# A nanobody against a bacterial DUF433 protein

The only tryptophan in the target, a bacterial DUF433 domain-containing protein, lay on a helix among leucines and charged residues. The site extended from there to a short loop and a polar helix near the C-terminus. All structures and binding outcomes described here came from computational prediction, and none was measured experimentally.

Target sequence: MQLEDYLEFINPNEIRLKGHRIGIEDIIKYYLDGYTPEQILQELPTLNLEKIYAVITYYLQNRSAMDAYLLRLWKQREQHYQEFITHPSPLRQRLQAVKQQREQEKLKHESSVSP

Starting nanobody: QVQLQESGGGLVQPGGSLRLSCAASGFNIFLSRMYWVRQAPEKGLEWVSTIEFFDEFTYYKDSVKGRFTVSRDNAKNTLYLQMNSLKPEDAAQYYCAKRKPGAILGAKFDPDYYYRGQGTQVTVSS

Backbone model:
Amino acid sequence: MQLEDYLEFINPNEIRLKGHRIGIEDIIKYYLDGYTPEQILQELPTLNLEKIYAVITYYLQNRSAMDAYLLRLWKQREQHYQEFITHPSPLRQRLQAVKQQREQEKLKHESSVSP
Amino acid sequence: QVQLQESGGGLVQPGGSLRLSCAASGFNIFLSRMYWVRQAPEKGLEWVSTIEFFDEFTYYKDSVKGRFTVSRDNAKNTLYLQMNSLKPEDAAQYYCAKRKPGAILGAKFDPDYYYRGQGTQVTVSS
Repeated sequence: MQLEDYLEFINPNEIRLKGHRIGIEDIIKYYLDGYTPEQILQELPTLNLEKIYAVITYYLQNRSAMDAYLLRLWKQREQHYQEFITHPSPLRQRLQAVKQQREQEKLKHESSVSP
Repeated sequence: QVQLQESGGGLVQPGGSLRLSCAASGFNIFLSRMYWVRQAPEKGLEWVSTIEFFDEFTYYKDSVKGRFTVSRDNAKNTLYLQMNSLKPEDAAQYYCAKRKPGAILGAKFDPDYYYRGQGTQVTVSS
């Protein structure tokens, strides 16, 4: 069984986990942010550890190509970010408010009393 | 190896502006959630701002929202904090930070769980 058997290569800018609507970048971003596979599973509970490890292993075995893939995805999204700061949509504004609240709640516990 | 180096601090008057920089090496900043934190003389570390990668959402502590803007230049592998309308309470040592692999959730920007640099001092005086 090859690691690629866990993946669905739609086009050069879209690699998904087979059987899911999740792009592999959504798993890889947690890994790069320091999450363990078990912590990733807590965030993405419809997955399993086998699939999560397969994506991480594929990334590590193909680091140069995968970093280029992630850069291409970021460049595509950068244009949308520039449009956001110029002409933010109502949907993006609502999402911003929800994400801001989640970050504050998380960091309220991380910033609790310290000498 | 991951290294972070903050710069751009200095002395400004209330209402003034500064732009902090955080030069990163050993990782691609565009692939990382990054934080700005600060430490005043009598206080512990305090979260200031977060920037996500991909969707580029940014988050701010309430007291700096509307005055501070976090951004990055991926070509220079550098994170920025634009600080406008500075107040005496903004005076602190400022650090950029990144979570270490396997850091527990809820860590308080503890050096055991976060990379950070040496910091850069911001002083606001009348």

Residues are numbered sequentially along each chain, without an antibody numbering scheme. Each round was compared with the parent, the best design up to that point, and mutations were carried forward only when their variant became the new parent.

## CDR2 position 57 and the CDR3 loop

Round 1 combined F57R in CDR2 with I104P in CDR3 and was predicted to leave binding about the same. The binder's F57 had rested against target R92, L95, Q96 and K99, whereas arginine only grazed target Q96 and Q100. Either residue at 104 merely brushed target Q39. New packing of binder W47 on target S111 and binder T50 on target L107 may have offset the lost contacts.

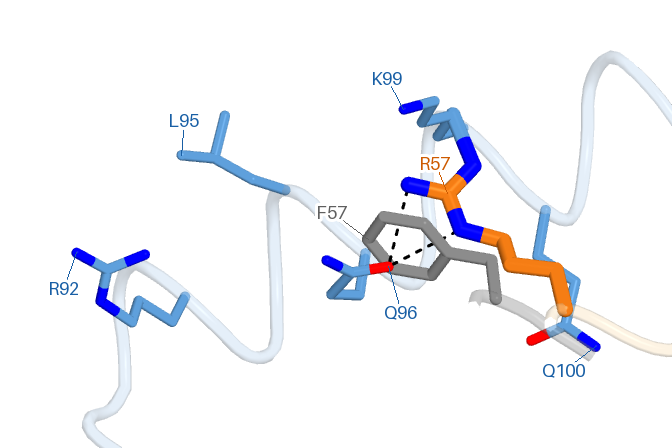
F57R beside target R92, L95, Q96, K99 and Q100, with the old side chain in gray, the new one in orange and target residues in blue. Each close-up shows one of several predicted models, with close polar atoms joined by dashes; the discussion ignores those that don't recur across predictions.

In round 2, F57M/K98L was expected to reduce affinity sharply. The variant could not be placed reliably on the target. It lacked both the ring at 57 and the CDR3 lysine that had hydrogen-bonded to the backbone of target L32, a bond no leucine side chain can make. Either loss could have been responsible.

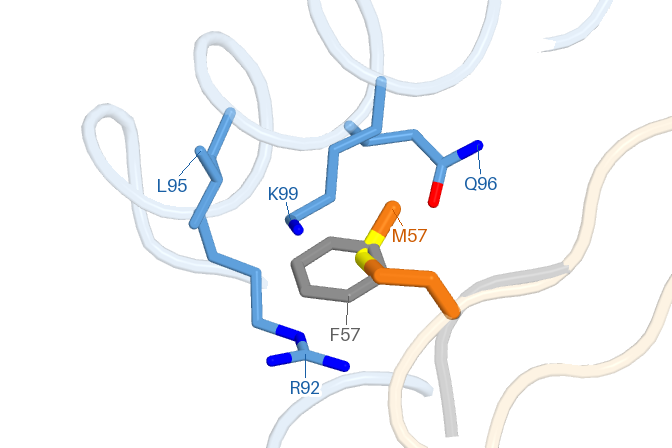
F57M laid onto the parent's pose, near target R92, L95, Q96 and K99.

F57S/R99K, in round 3, was predicted to impair binding severely, and its pose was uncertain. In the parent, CDR3 residue R99 had bonded to the backbone of target D33 and lain against target Y35. Lysine preserved its charge, while serine removed most of the side chain at 57. The latter was the more drastic change, but this round could not separate them.

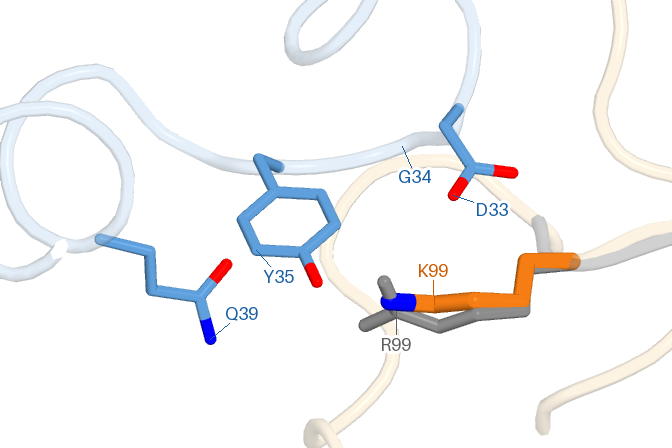
The binder's R99K superimposed on the parent's pose, with target D33, G34, Y35 and Q39.

Round 4 tested F57I alone, which was expected to reduce affinity. No dependable pose emerged. Isoleucine is hydrophobic but branches close to the backbone, and it probably could not reproduce the broad contact of phenylalanine with target L95 and the long side chains around it. Hydrophobicity alone seemed insufficient here.

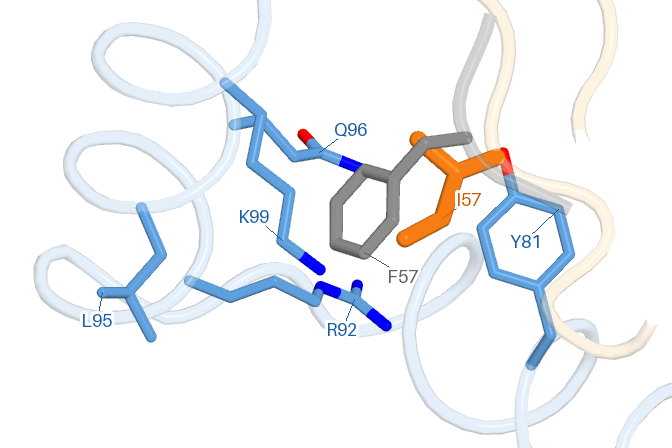
F57I among target Y81, R92, L95, Q96 and K99.

## The tryptophan and its neighboring leucines

For F30L/F54N, in round 5, predicted affinity hardly moved. In CDR1, leucine kept the contact of F30 with target L71 but lost target W74. In CDR2, F54 had spanned target E25, L70, L73, W74 and R77, of which asparagine retained only W74. The binder's L31 gained packing against target D67 and L71, perhaps compensating for the missing rings.

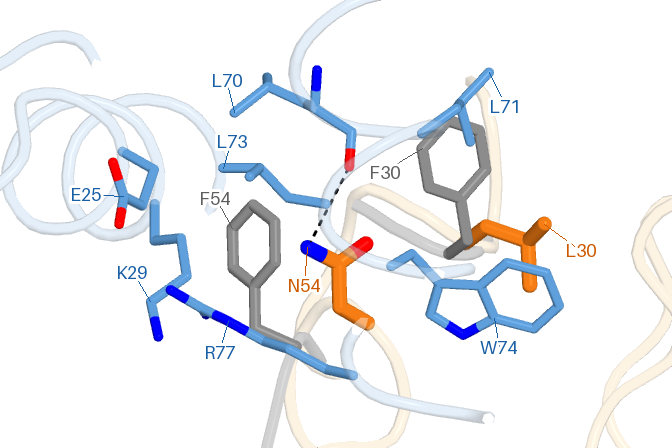
F54N and F30L with target E25, L70, L71, L73, W74 and R77.

Round 6 introduced L31F/A107K, with no appreciable change in expected affinity. Phenylalanine in CDR1 met target L32 and L70 just as leucine had, so its extra bulk found no new partner. The CDR3 lysine, despite its complementary charge, made only glancing contact with target E110, as alanine had. Binder R99 lost its bond to the backbone of target D33.

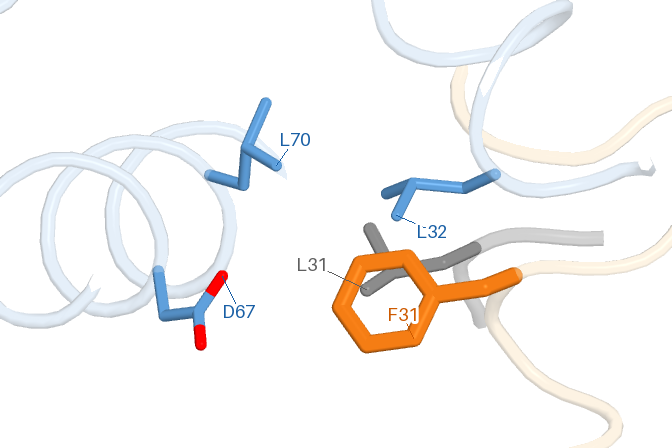
L31F beside target L32, D67 and L70.

## The polar helix and the region around target D33

The CDR2 pair F53Y/Y59N, in round 7, was predicted to impair binding. The parent's F53 had leaned on target K29, and its Y59 had lain along target K99, Q100 and E103. The variant had no trustworthy pose. Asparagine was probably too short to cover that stretch of helix, although the added hydroxyl at 53 could also have contributed.

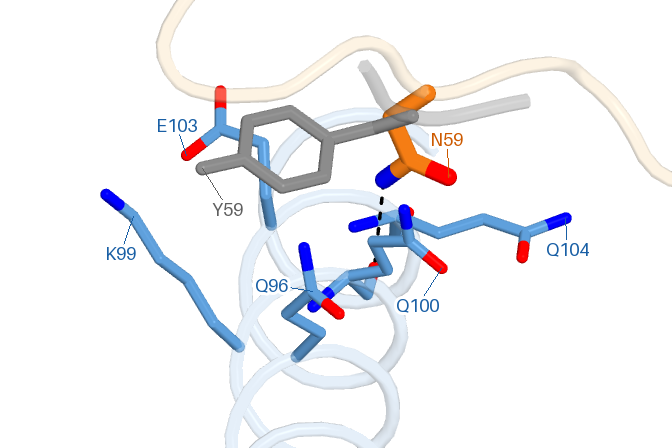
Y59N facing target Q96, K99, Q100, E103 and Q104.

Round 8 made two CDR1 mutations, F30Y/R33D, which were expected to reduce affinity greatly. The binding geometry was left unresolved. The binder's R33 had formed salt bridges with target D33 and E103, so aspartate would have put a negative charge between acidic partners. Repulsion was a plausible cause, but it was not isolated from the change at 30, beside target L71 and W74.

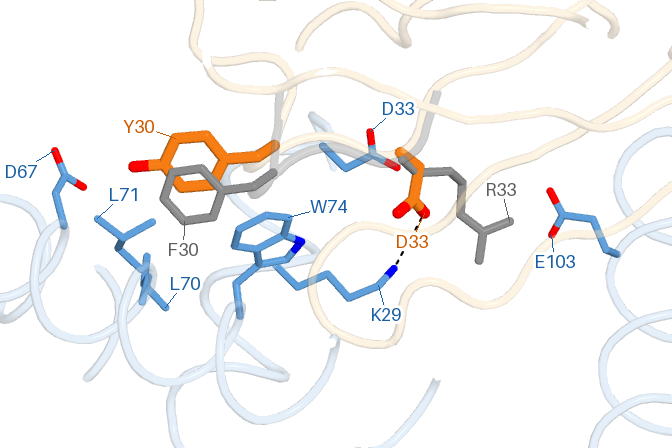
R33D and F30Y with target K29, D33, L71, W74 and E103.

On its own in round 9, Y59D was predicted to impair binding. It gave no reliable complex. Aspartate removed the aromatic surface that had covered the helix and brought an acid near target E103. Since the asparagine variant had also fared poorly, loss of the ring was the simplest shared explanation.

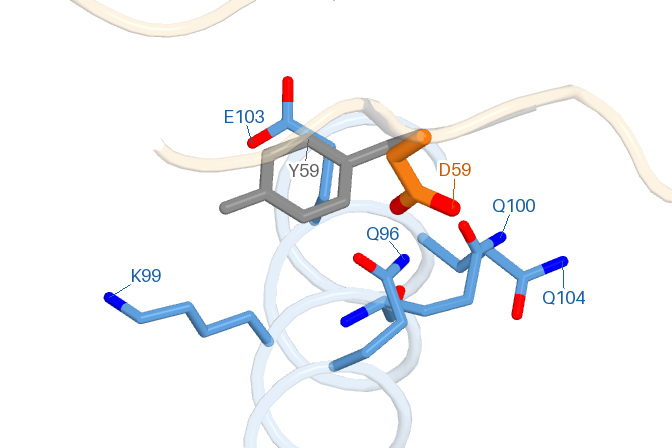
Y59D laid onto the parent's pose, alongside target K99, Q100, E103 and Q104.

Round 10, F30S/R99K, left predicted binding essentially unchanged. Serine scarcely reached target L71, and binder L31 again picked up target D67 and L71. Lysine at 99 kept the bond to the backbone of target D33 while giving up packing on target Y35. Its acceptance here pointed to F57S as the likelier source of trouble in round 3.

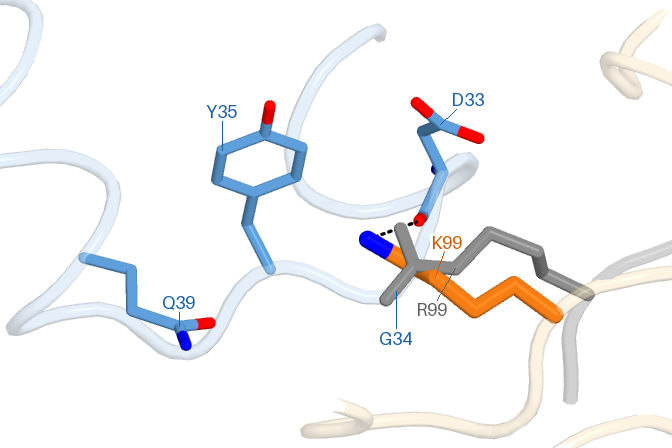
The binder's R99K next to target D33, G34, Y35 and Q39.

## The CDR2 turn and the surface around target L107

In round 11, E56G/I104P was expected to enhance affinity, and the variant became the parent. The binder's E56 had hydrogen-bonded to target W74 and packed against both it and target Y81. Glycine only skimmed target Y81 and R92, and proline stayed at the fringe of target Q39, so the contacts did not explain the gain. Glycine may have eased the CDR2 turn or removed an awkwardly placed charge. I104P had appeared without net benefit in round 1, but neither mutation was tested alone.

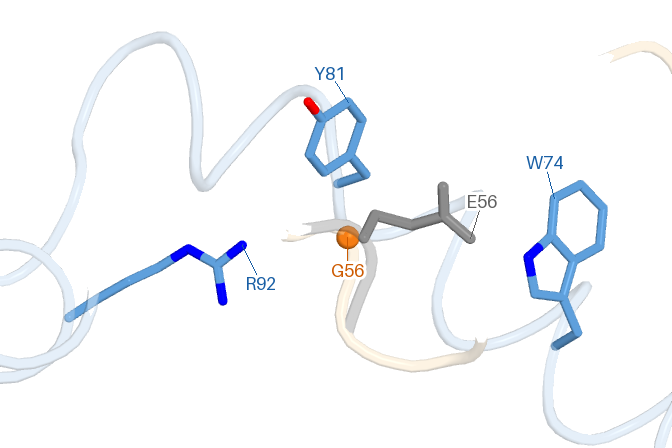
E56G near target W74, Y81 and R92.

F109W, a CDR3 mutation made in round 12, was predicted neither to improve nor to impair binding. Tryptophan preserved the contact with target L107 and added packing and a backbone hydrogen bond to target S111. There was apparently room for a larger ring, but filling it brought no computed advantage.

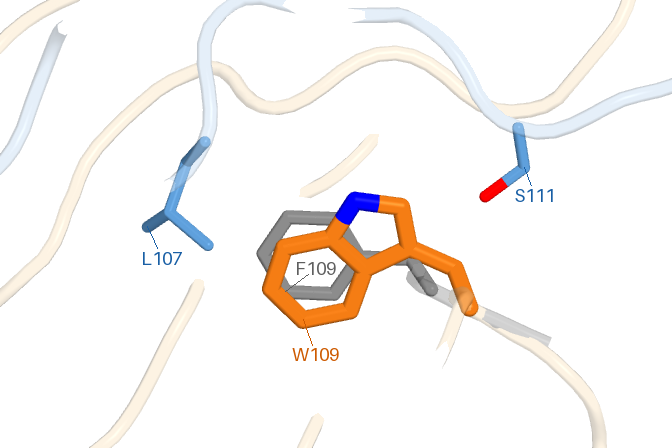
F109W against target L107 and S111.

Round 13 altered CDR2 with F54Q/G56S, and expected affinity stayed level. Glutamine kept contact with target E25 and exchanged the ring's other packing for hydrogen bonds to target R77 and the backbone of target L70. Serine bonded to target W74 and E78. Polar interactions thus seemed able to stand in for aromatic packing on this partly charged surface.

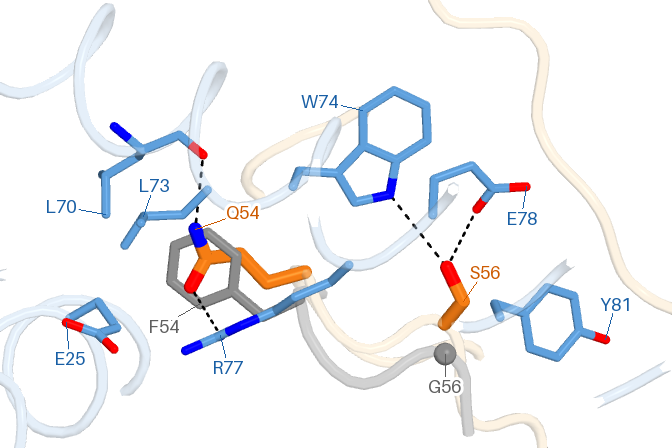
F54Q and G56S with target E25, L70, W74, R77 and E78.

With Y35L in the binder's CDR1, round 14 produced little change in predicted binding. Leucine rested on target L107 as tyrosine had, suggesting that this contact needed neither a ring nor a hydroxyl. Elsewhere, the binder's framework residue N74 lost touch with target W74.

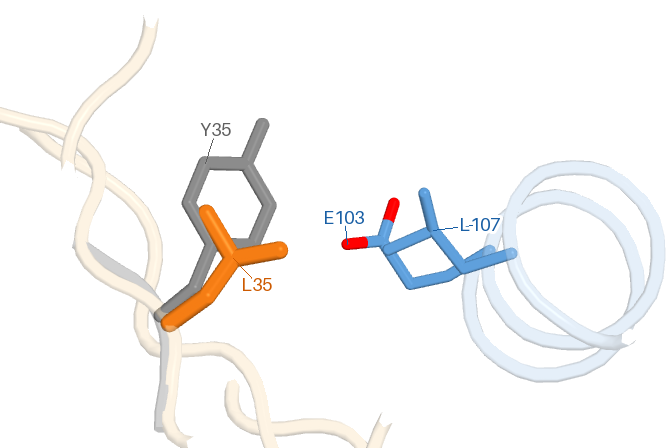
The binder's Y35L beside target E103 and L107.

## The flanks of CDR2 and the adjoining CDR1

Round 15 paired F53S with G106N and was predicted to improve binding, so both mutations entered the parent. Serine largely withdrew from target K29, against which phenylalanine had packed, and CDR3 position 106 had no lasting target contact before or after. Binder R33 gained a backbone hydrogen bond to target D33 and no longer lay close to the positive charge of target K106. The benefit may therefore have been indirect, and it could not be assigned to either mutation.

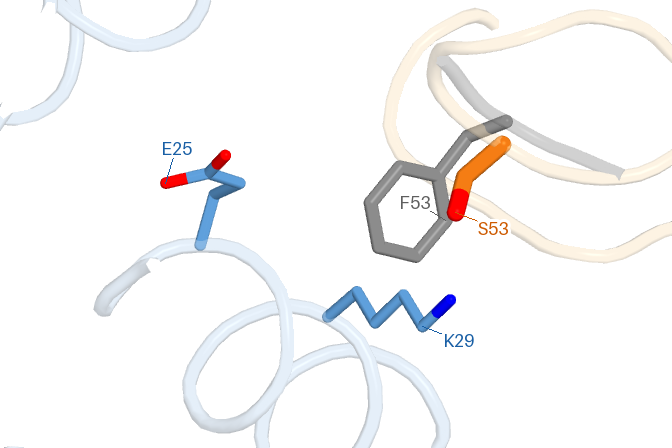
F53S near target E25 and K29.

T50F/A103S, in round 16, was expected to reduce affinity. Phenylalanine at the base of CDR2 still touched target E103 but could not supply threonine's hydrogen bond. In CDR3, serine kept alanine's backbone bond to target Q39. Binder F30, F54 and F57 lost contact with target L71, W74 and K99, respectively, hinting that bulk at 50 had disturbed the wider fit, though T50F was not tested separately.

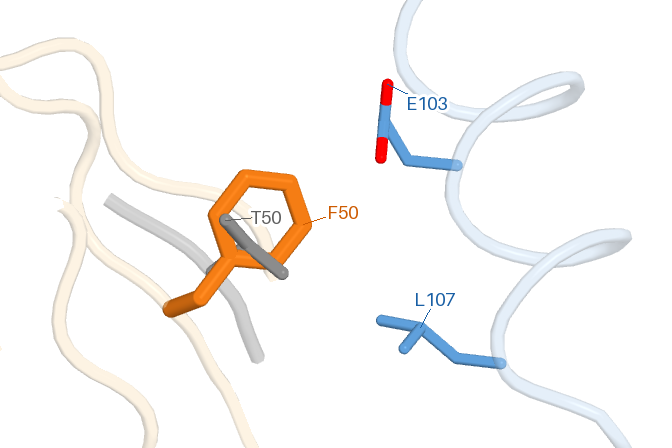
T50F facing target E103 and L107.

Round 17 applied F57R alone, which was expected to enhance affinity and was carried forward. Phenylalanine had lain against target L95, Q96 and K99. Arginine instead packed against target Y81, despite the nearby positive charge of target K99, and the nanobody shifted its pose. Binder L31, W47 and T50 gained contacts with target L71, S111 and L107, respectively, while some others were lost. Arginine's flat, charged end suits an aromatic partner such as tyrosine. The contrast with round 1 suggested that this arrangement depended on the intervening mutations.

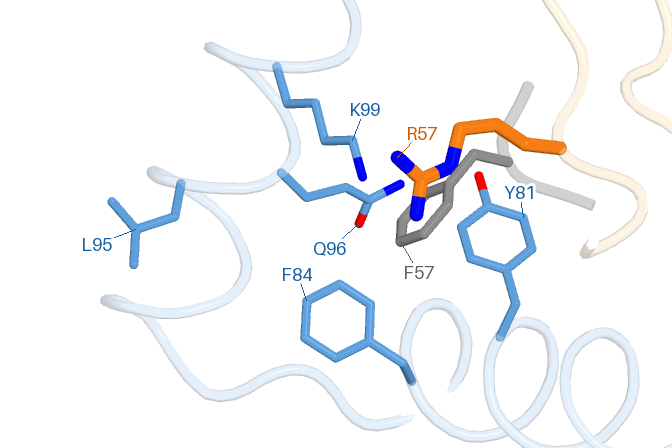
F57R among target Y81, F84, L95, Q96 and K99.

In round 18, the CDR1 mutation R33H was predicted to impair binding severely. No convincing pose remained. The parent's R33 had engaged target D33 through a backbone hydrogen bond, which histidine could in principle also make, so that contact did not explain the result. Arginine's length and positive charge may have mattered near the acidic target D33 and E103, consistent with round 8.

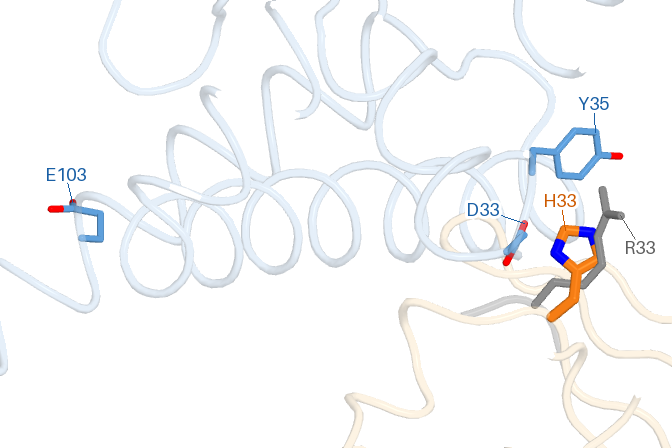
R33H with target D33, Y35 and E103.

## The interface as a whole

The best design was the round 17 variant, which carried F53S/E56G/F57R/I104P/G106N. It was predicted to bind far better than the starting nanobody, and its interface was modelled with confidence.

Final sequence: QVQLQESGGGLVQPGGSLRLSCAASGFNIFLSRMYWVRQAPEKGLEWVSTIESFDGRTYYKDSVKGRFTVSRDNAKNTLYLQMNSLKPEDAAQYYCAKRKPGAPLNAKFDPDYYYRGQGTQVTVSS

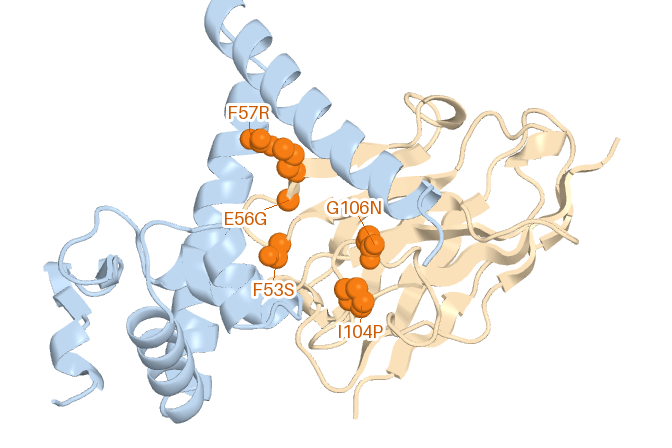
The final complex, with the target in pale blue, the binder in pale orange and side chains that differ from the start as orange spheres.

The predictions favored a binder with arginine at 33 beside target D33, and tyrosine at 59 along the helix from target Q100 to L107. A small residue at 50 seemed preferable beside that helix, which the binder's framework also engaged through W47, Y60 and D62. In CDR3, long hydrogen-bond donors at 98 and 99 met the target backbone from L32 to G34, with lysine an acceptable substitute at 99. In CDR2, the favored combination was small residues at 53 and 56, introduced alongside N106 and P104, with arginine at 57 reaching target Y81.

Binder positions 30, 31, 35, 54, 107 and 109 tolerated substitution, and larger rings at 31 and 109 added no predicted affinity. The changes to avoid were histidine at 33, isoleucine at 57 and aspartate at 59. Paired mutations also argued, less directly, against aspartate at 33, phenylalanine at 50, serine or methionine at 57, asparagine at 59 and leucine at 98.